Designing a minibinder for the phage PhiH1 repressor protein

The target, phage PhiH1 repressor protein: MKPADTYILEFMAQTQAKLKPASIALNVPYSPNWVGQRCRELAKRGLLEHDSENGAYTITENGISVAEREIDAGELEDDGDEE

The starting binder, 94 residues long: MSEEEFRKLLKENEEEFLKAARKGDEKTLDKLHKIFIKSMPPKLRKEVVKFLKERSKDEPSGQKFAKAIENGEEEYDEDMSNYFAGLYIRLLRQ

Computed backbone of the complex, before any changes:
């Protein structure tokens, strides 16, 4: 899982909108090309659903669950590990 | 129109916009774009154009969308439609 995936899933879980990668990229700190690549990978993992007719993505139930876990982990683990 | 009045307009149409965005209802999204592009205050329009040009550096479709916003263009092609919903979602979230 790449850093961009967390941003994408959190944004998509909050909006639950059907969006093309270029639109998603306006709402996360990554380029449209990188967002597009990550969206394809997230769809392969079943975290997003791809509508091949228009190139848009929606979040799945599994994607929402992962986003909720990422949000919860971020809130709890701010002052990180010692190694 | 003032930025405060424009953001009230966005809020008043938020439910319709998000419902359309969830369904991929492009007819409704196009209608709302025409309303929002006409009403966008000059200062906000300039800030949006600057943002779009920075985020789409070296991407012709994003630069085209930035020009469409700058010129208040109501009609646009598929390349520009790729950015439409994302822009207005961003404005609603600010």
């Amino acid at each position: 899982m790449k850093p961009a995936d967390t941003y994408i899933l959190e944004f998509m879980a909050q909006t639950q909108a059907k969006l093309k990668p270029a639109s998603i990229a306006l709402n996360v700190p990554y380029s449209p090309n990188w967002v597009g690549q990550r969206c394809r990978e997230l769809a392969k993992r079943g975290l997003l659903e791809h509508d091949s007719e228009n190139g848009a993505y929606t979040i799945t139930e599994n994607g929402i669950s992962v986003a909720e876990r990422e949000i919860d982990a971020g809130e709890l683990e701010d002052d990180g590990d010692e190694e | 129109m003032s930025e405060e009045e424009f953001r009230k307009l966005l809020k008043e149409n938020e439910e319709e916009f998000l419902k359309a965005a969830r369904k991929g209802d492009e007819k409704t999204l196009d209608k709302l774009h025409k309303i929002f592009i006409k009403s966008m205050p000059p200062k906000l329009r300039k800030e949006v154009v600057k943002f779009l040009k920075e985020r789409s550096k070296d991407e012709p479709s994003g630069q085209k969308f930035a020009k469409a916003i700058e010129n208040g263009e109501e009609e646009y092609d598929e390349d520009m439609s790729n950015y439409f919903a994302g822009l207005y979602i961003r404005l609603l979230r600010q």

The site runs across the target's helices and loops from F11 to N33. Binder helix 5 lies against target F11, Q14, L19, K20, A22, S23, L26 and N27, while helix 3 meets target L26 and the backbone around it. Helix 1 reaches target T15 and K18, and a binder loop touches target P32. All the structures are predicted, and every verdict on binding is computed from them rather than measured. Each trial alters the current lead, meaning the best design so far.

Binder G86, in helix 5, hydrogen-bonds through its backbone to target S23 and N27. Is G86M predicted to enhance affinity, reduce it or be neutral? To reduce it greatly, so it is dropped. The variant has no reliable bound arrangement. Glycine probably lets the helix approach so closely that methionine has nowhere to go.

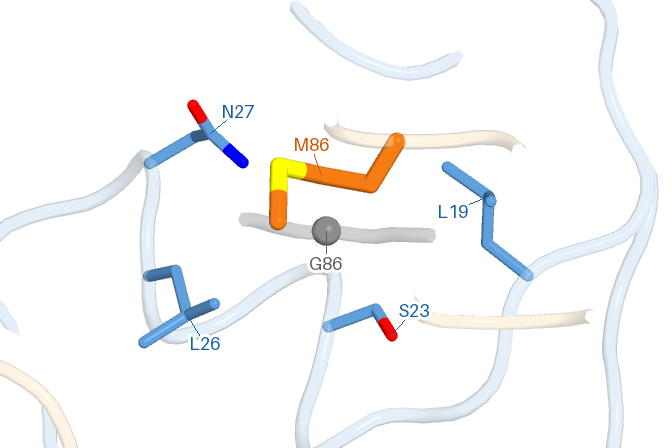
G86M beside target L19, S23, L26 and N27, with the old side chain in gray, the new one in orange and target residues in blue. Only one of the repeated predictions is pictured each time, with dashes for its possible hydrogen bonds; some don't hold up in repeat predictions, and the text doesn't count them.

Binder L52, in helix 3, rests against target L26. Does L52Q retain, exceed or fall short of the current lead's predicted binding? It roughly retains it, and is not kept. Glutamine only grazes target L26, while other contacts shift, including a new salt bridge from binder D79 to target K20. The leucine's packing seems dispensable, or at least replaceable by contacts elsewhere.

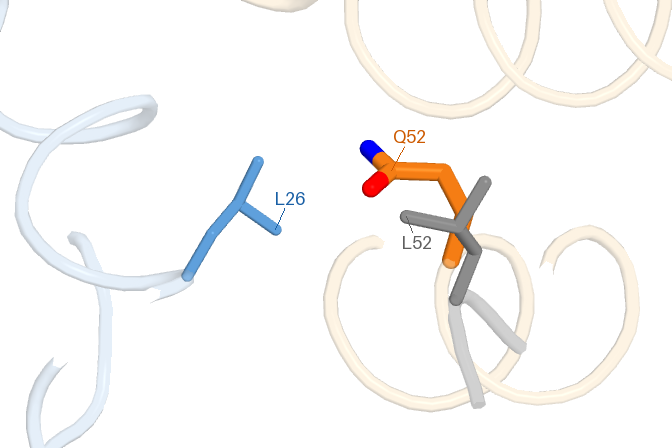
L52Q beside target L26.

In binder helix 5, L87 grazes target L26, and R93 lies against target F11 and hydrogen-bonds to Q14. Does modelled binding survive L87Y/R93Y intact? No, it weakens, and the pair is dropped. Y87 settles against target L26, but Y93 gives up both arginine contacts and only brushes target T15. Binder L52 also loses its packing. The missing arginine is a plausible cause, though either change could be responsible.

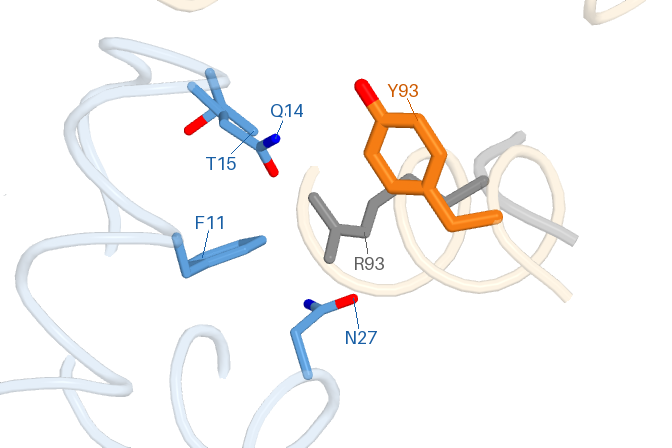
R93Y beside target F11, Q14, T15 and N27.

Binder E59 sits in a loop and leans on target P32. What happens to predicted binding when the binder carries E59Q? It probably stays level, and the current lead stands. Glutamine touches target P32 as glutamate does, which suggests that this contact needs no negative charge.

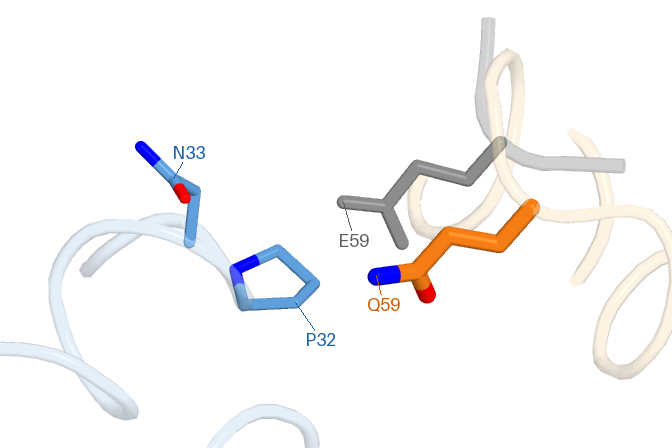
E59Q beside target P32 and N33.

Binder L52 and L87 both face target L26, the first firmly and the second faintly. Is L52Y/L87H expected to be affinity-enhancing, affinity-reducing or neutral? Affinity-reducing, so both leucines stay. The new residues touch target L26 much as the old ones do, but binder F51 loses its hold there, and binder R55 loses its bond to the backbone of target V28. One or both rings may crowd their neighbours.

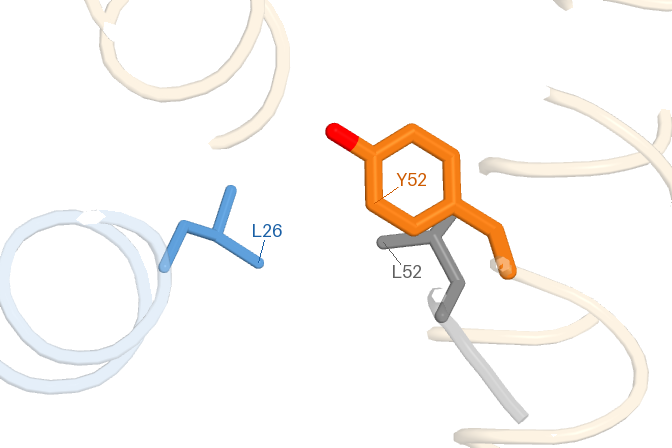
L52Y beside target L26.

Binder E59 touches target P32, while N82, in helix 5, rests on and hydrogen-bonds to target K20 and bonds through its backbone to target S23. Does E59S/N82D match, beat or trail the current lead in computed binding? It about matches it, and is not adopted. S59 has no lasting target contact, while D82 forms a salt bridge with target K20 and keeps the backbone bonds. An acid suits a lysine partner, but the pairing may add little, or the two changes may offset each other.

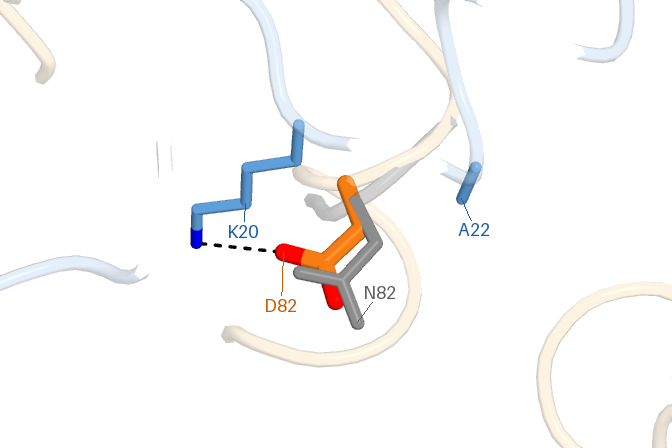
N82D beside target K20 and A22.

Binder G86 holds its backbone against target S23 and N27. Does predicted binding come through G86D intact? No, it weakens sharply, and glycine stays. The variant cannot be placed on the target with confidence. Aspartate probably lacks room, and burying its charge would add a further cost.

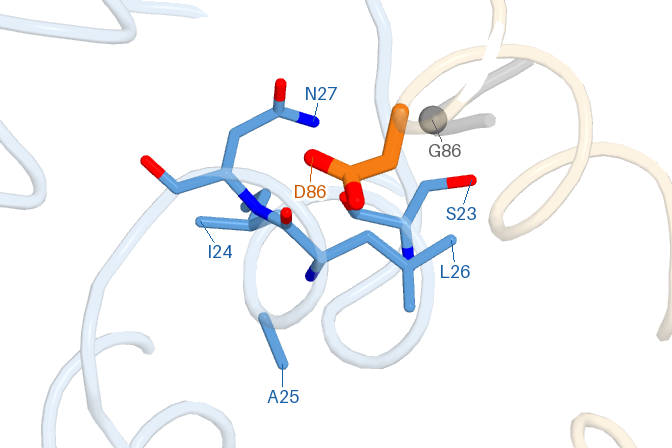
G86D laid onto the earlier design's pose, beside target S23, I24, A25, L26 and N27.

Binder Y83, in helix 5, lies across target A22 and L26. What becomes of modelled binding with Y83I? It probably holds level, and the change is not kept. Isoleucine reaches only target A22. Binder I89 leaves target L19, while binder E59 meets target A22 and binder D79 pairs with target K20. Such shifts may make up for the missing ring.

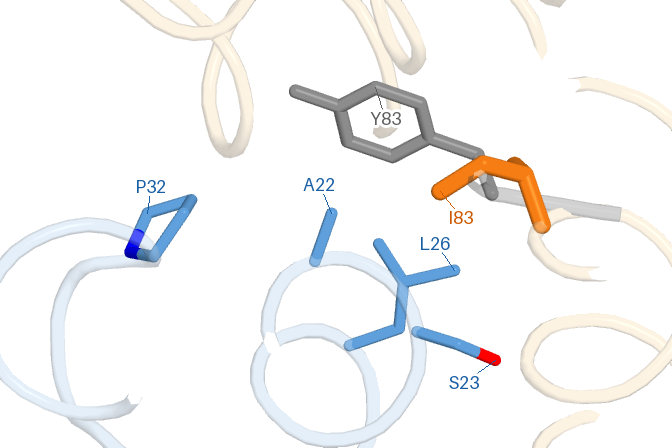
Y83I beside target A22, S23, L26 and P32.

Binder E59 rests on target P32, and E59D shortens it by one carbon while keeping the charge. Is the predicted effect on affinity enhancing, reducing or neutral? Enhancing, and the E59D variant becomes the current lead. Aspartate makes no persistent target contact, so the contacts do not explain the gain. A short acidic side chain may suit the binder's loop, but that is conjecture.

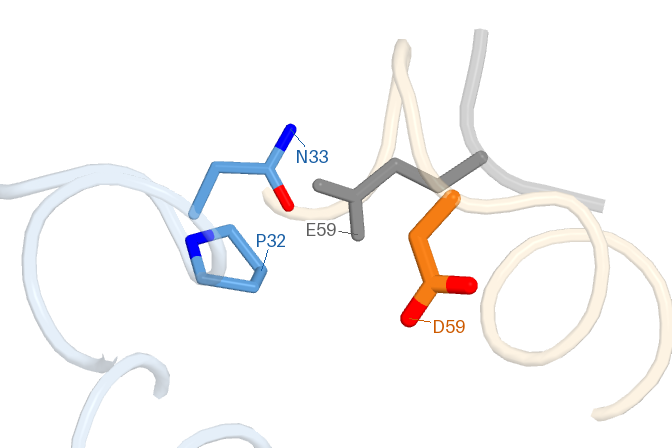
E59D beside target P32 and N33.

Binder A21, in helix 1, shares a backbone hydrogen bond with target K18, and binder Y83 covers target A22 and L26. Does A21Y/Y83I retain, exceed or fall short of the current lead's predicted binding? It falls far short and is discarded. Y21 spreads over target A17, K18 and L19 and bonds to the K18 backbone, while I83 touches only target L26. Binder N82 trades hydrogen bonds, and binder I89 loses target L19. Y83I alone is neutral in the starting design, so suspicion falls on the bulky Y21 or on the combination, which may unsettle helix 5.

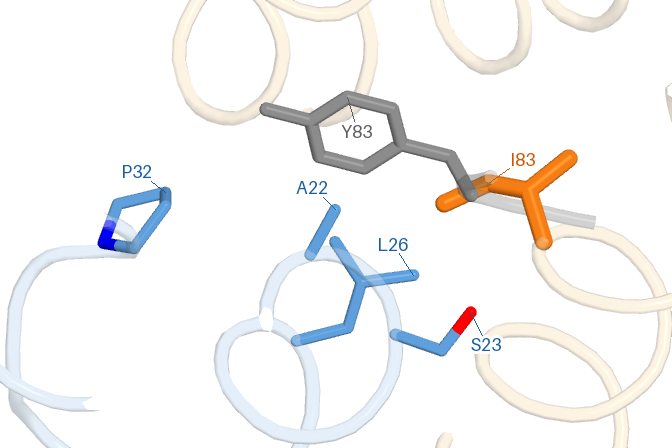
Y83I beside target A22, S23, L26 and P32.

Binder R90, in helix 5, hydrogen-bonds to the backbone of target L26. Does computed binding survive R90Y intact? No, it weakens, and arginine stays. Y90 bonds through its backbone to target N27, but the link to target L26 is gone, along with some bonding by binder N82. A rigid ring probably cannot reach the backbone carbonyl as the long, flexible arginine does.

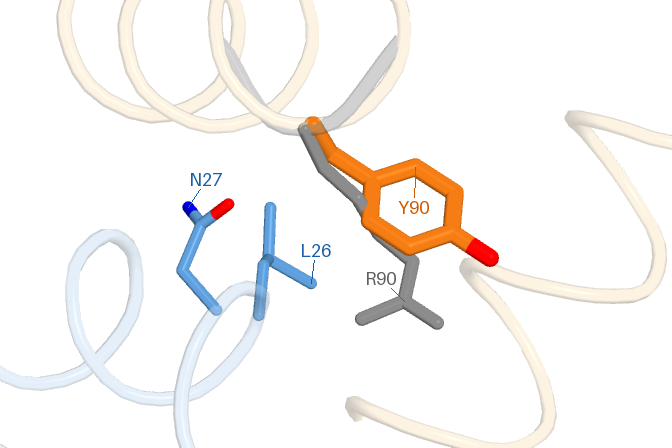
R90Y beside target L26 and N27.

Binder R22, in helix 1, bonds to the backbone of target T15, and binder G86 bonds to target S23 and N27. What happens to predicted binding with R22Y/G86H? It probably deteriorates severely, and neither change is kept. No dependable complex emerges. The other substitutions for G86 suggest that histidine is enough to cause this, leaving the effect of R22Y unknown.

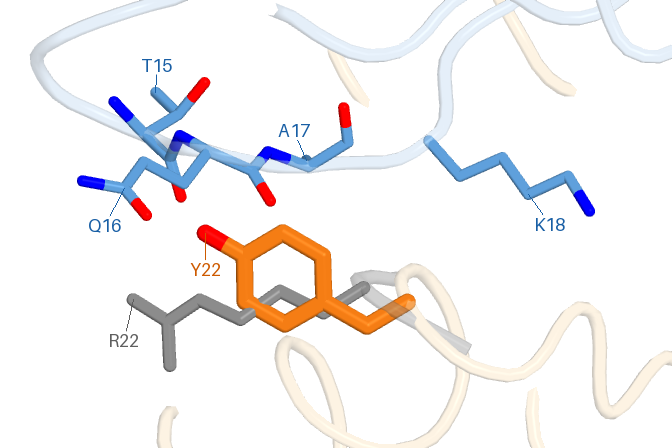
R22Y laid onto the earlier design's pose, beside target T15, Q16, A17 and K18.

Binder L87 makes only glancing contact with target L26. Is L87Q expected to raise affinity, lower it or leave it alone? To lower it greatly, so it is dropped. Glutamine still brushes target L26, but binder R90 loses its bond to that residue's backbone, and binder N82 loses bonds to target K20 and the S23 backbone. Leucine may help seat helix 5 through hydrophobic packing that a polar side chain cannot supply.

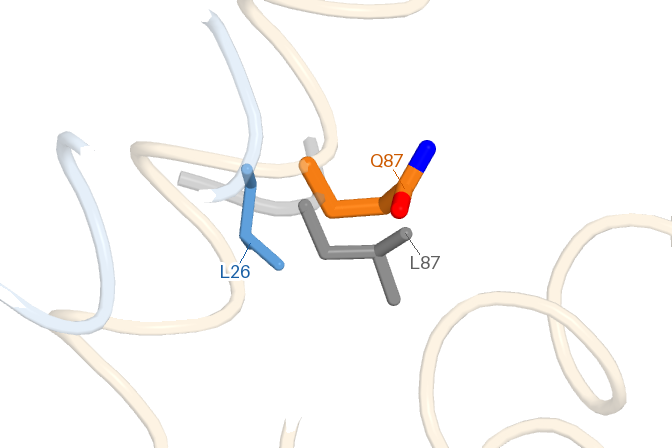
L87Q beside target L26.

G86A adds just a methyl group to the binder glycine that bonds to target S23 and N27. Does it equal, surpass or fall below the current lead in modelled binding? It falls far below, and glycine stays. Alanine presses on target S23 and L26 and keeps the bond to N27, but loses the one to S23. Binder A21 and N82 lose hydrogen bonds too. Even a methyl group seems enough to wedge the two backbones apart.

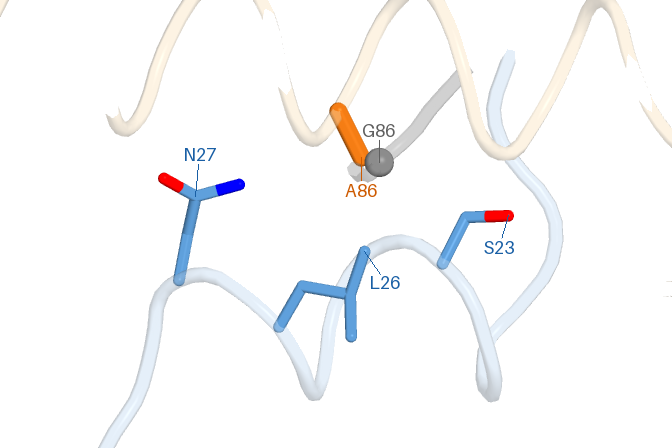
G86A beside target S23, L26 and N27.

Binder A21 has its backbone bond to target K18, and R55, in helix 3 of the current lead, bonds to the backbone of target A25, V28 and Y30. Does predicted binding survive A21E/R55K intact? Yes, and it improves, so both changes join E59D in the current lead. K55 keeps those bonds and also lies against target A25 and L26. E21 only grazes target K18, binder R22 lets go of target T15, and binder N82 stops resting on target K20. The slimmer lysine may fit better among the backbone carbonyls, but neither change is tested alone, so neither can claim the gain.

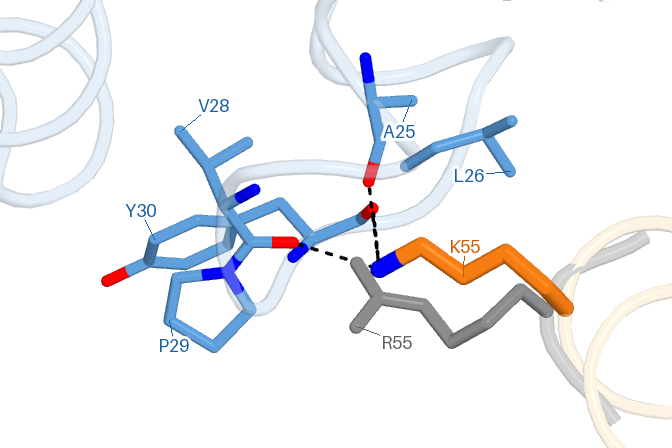
R55K beside target A25, L26, V28, P29 and Y30.

Binder Y76, in a loop, has no regular target contact, while binder R90 bonds to the backbone of target L26 and through its own backbone to target N27. What happens to computed binding with Y76F/R90Y? It probably deteriorates, and the current lead stands. F76 still makes no lasting contact, and Y90 merely brushes target L26 and N27. Since R90Y alone also sets binding back in the predictions, the lost arginine is the likelier cause.

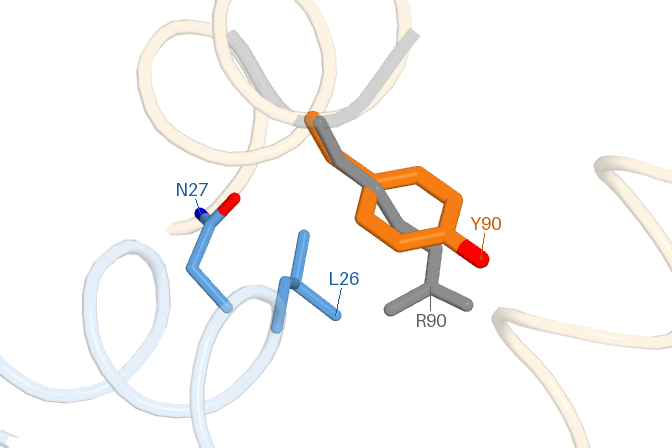
R90Y beside target L26 and N27.

The best design overall carries A21E/R55K/E59D. Its interface is modelled with confidence, and it is predicted to bind far better than the starting binder.

Its sequence: MSEEEFRKLLKENEEEFLKAERKGDEKTLDKLHKIFIKSMPPKLRKEVVKFLKEKSKDDPSGQKFAKAIENGEEEYDEDMSNYFAGLYIRLLRQ

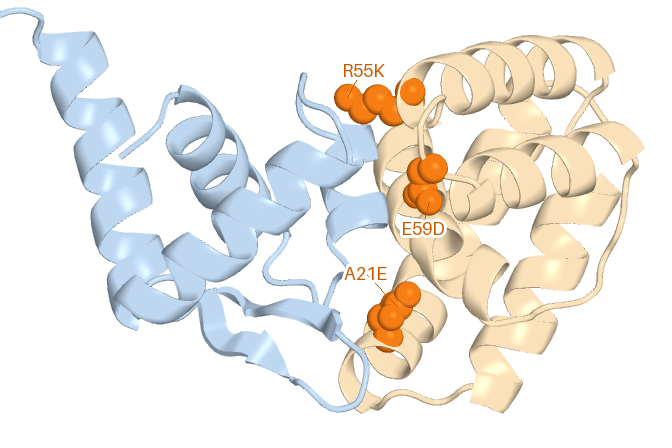
The whole final complex, with the target in pale blue, the binder in pale orange and the side chains of A21E/R55K/E59D as orange spheres.

The predictions favor a binder whose helix 5 lies very close to target S23, L26 and N27. That calls for glycine at binder position 86, where even alanine is very costly, and leucine at 87, despite its faint contact. They favor arginine at 90, bonding to the backbone of target L26, and less certainly at 93, against target F11 and Q14. Binder N82 adds backbone bonds to target S23, binder F51, L52 and Y83 surround target L26, and binder I89 covers target F11 and L19.

Beyond helix 5, the favored design has a flexible, positively charged side chain at binder position 55, reaching the backbone of target A25, V28 and Y30. Lysine there does best in company with glutamate at 21, and aspartate is preferred at 59. Binder positions 52, 82 and 83 show some tolerance. The predictions argue against any side chain at 86, a polar one at 87 and tyrosine at 90, and more tentatively against tyrosine at 21, 52 or 93, each tried only alongside another change.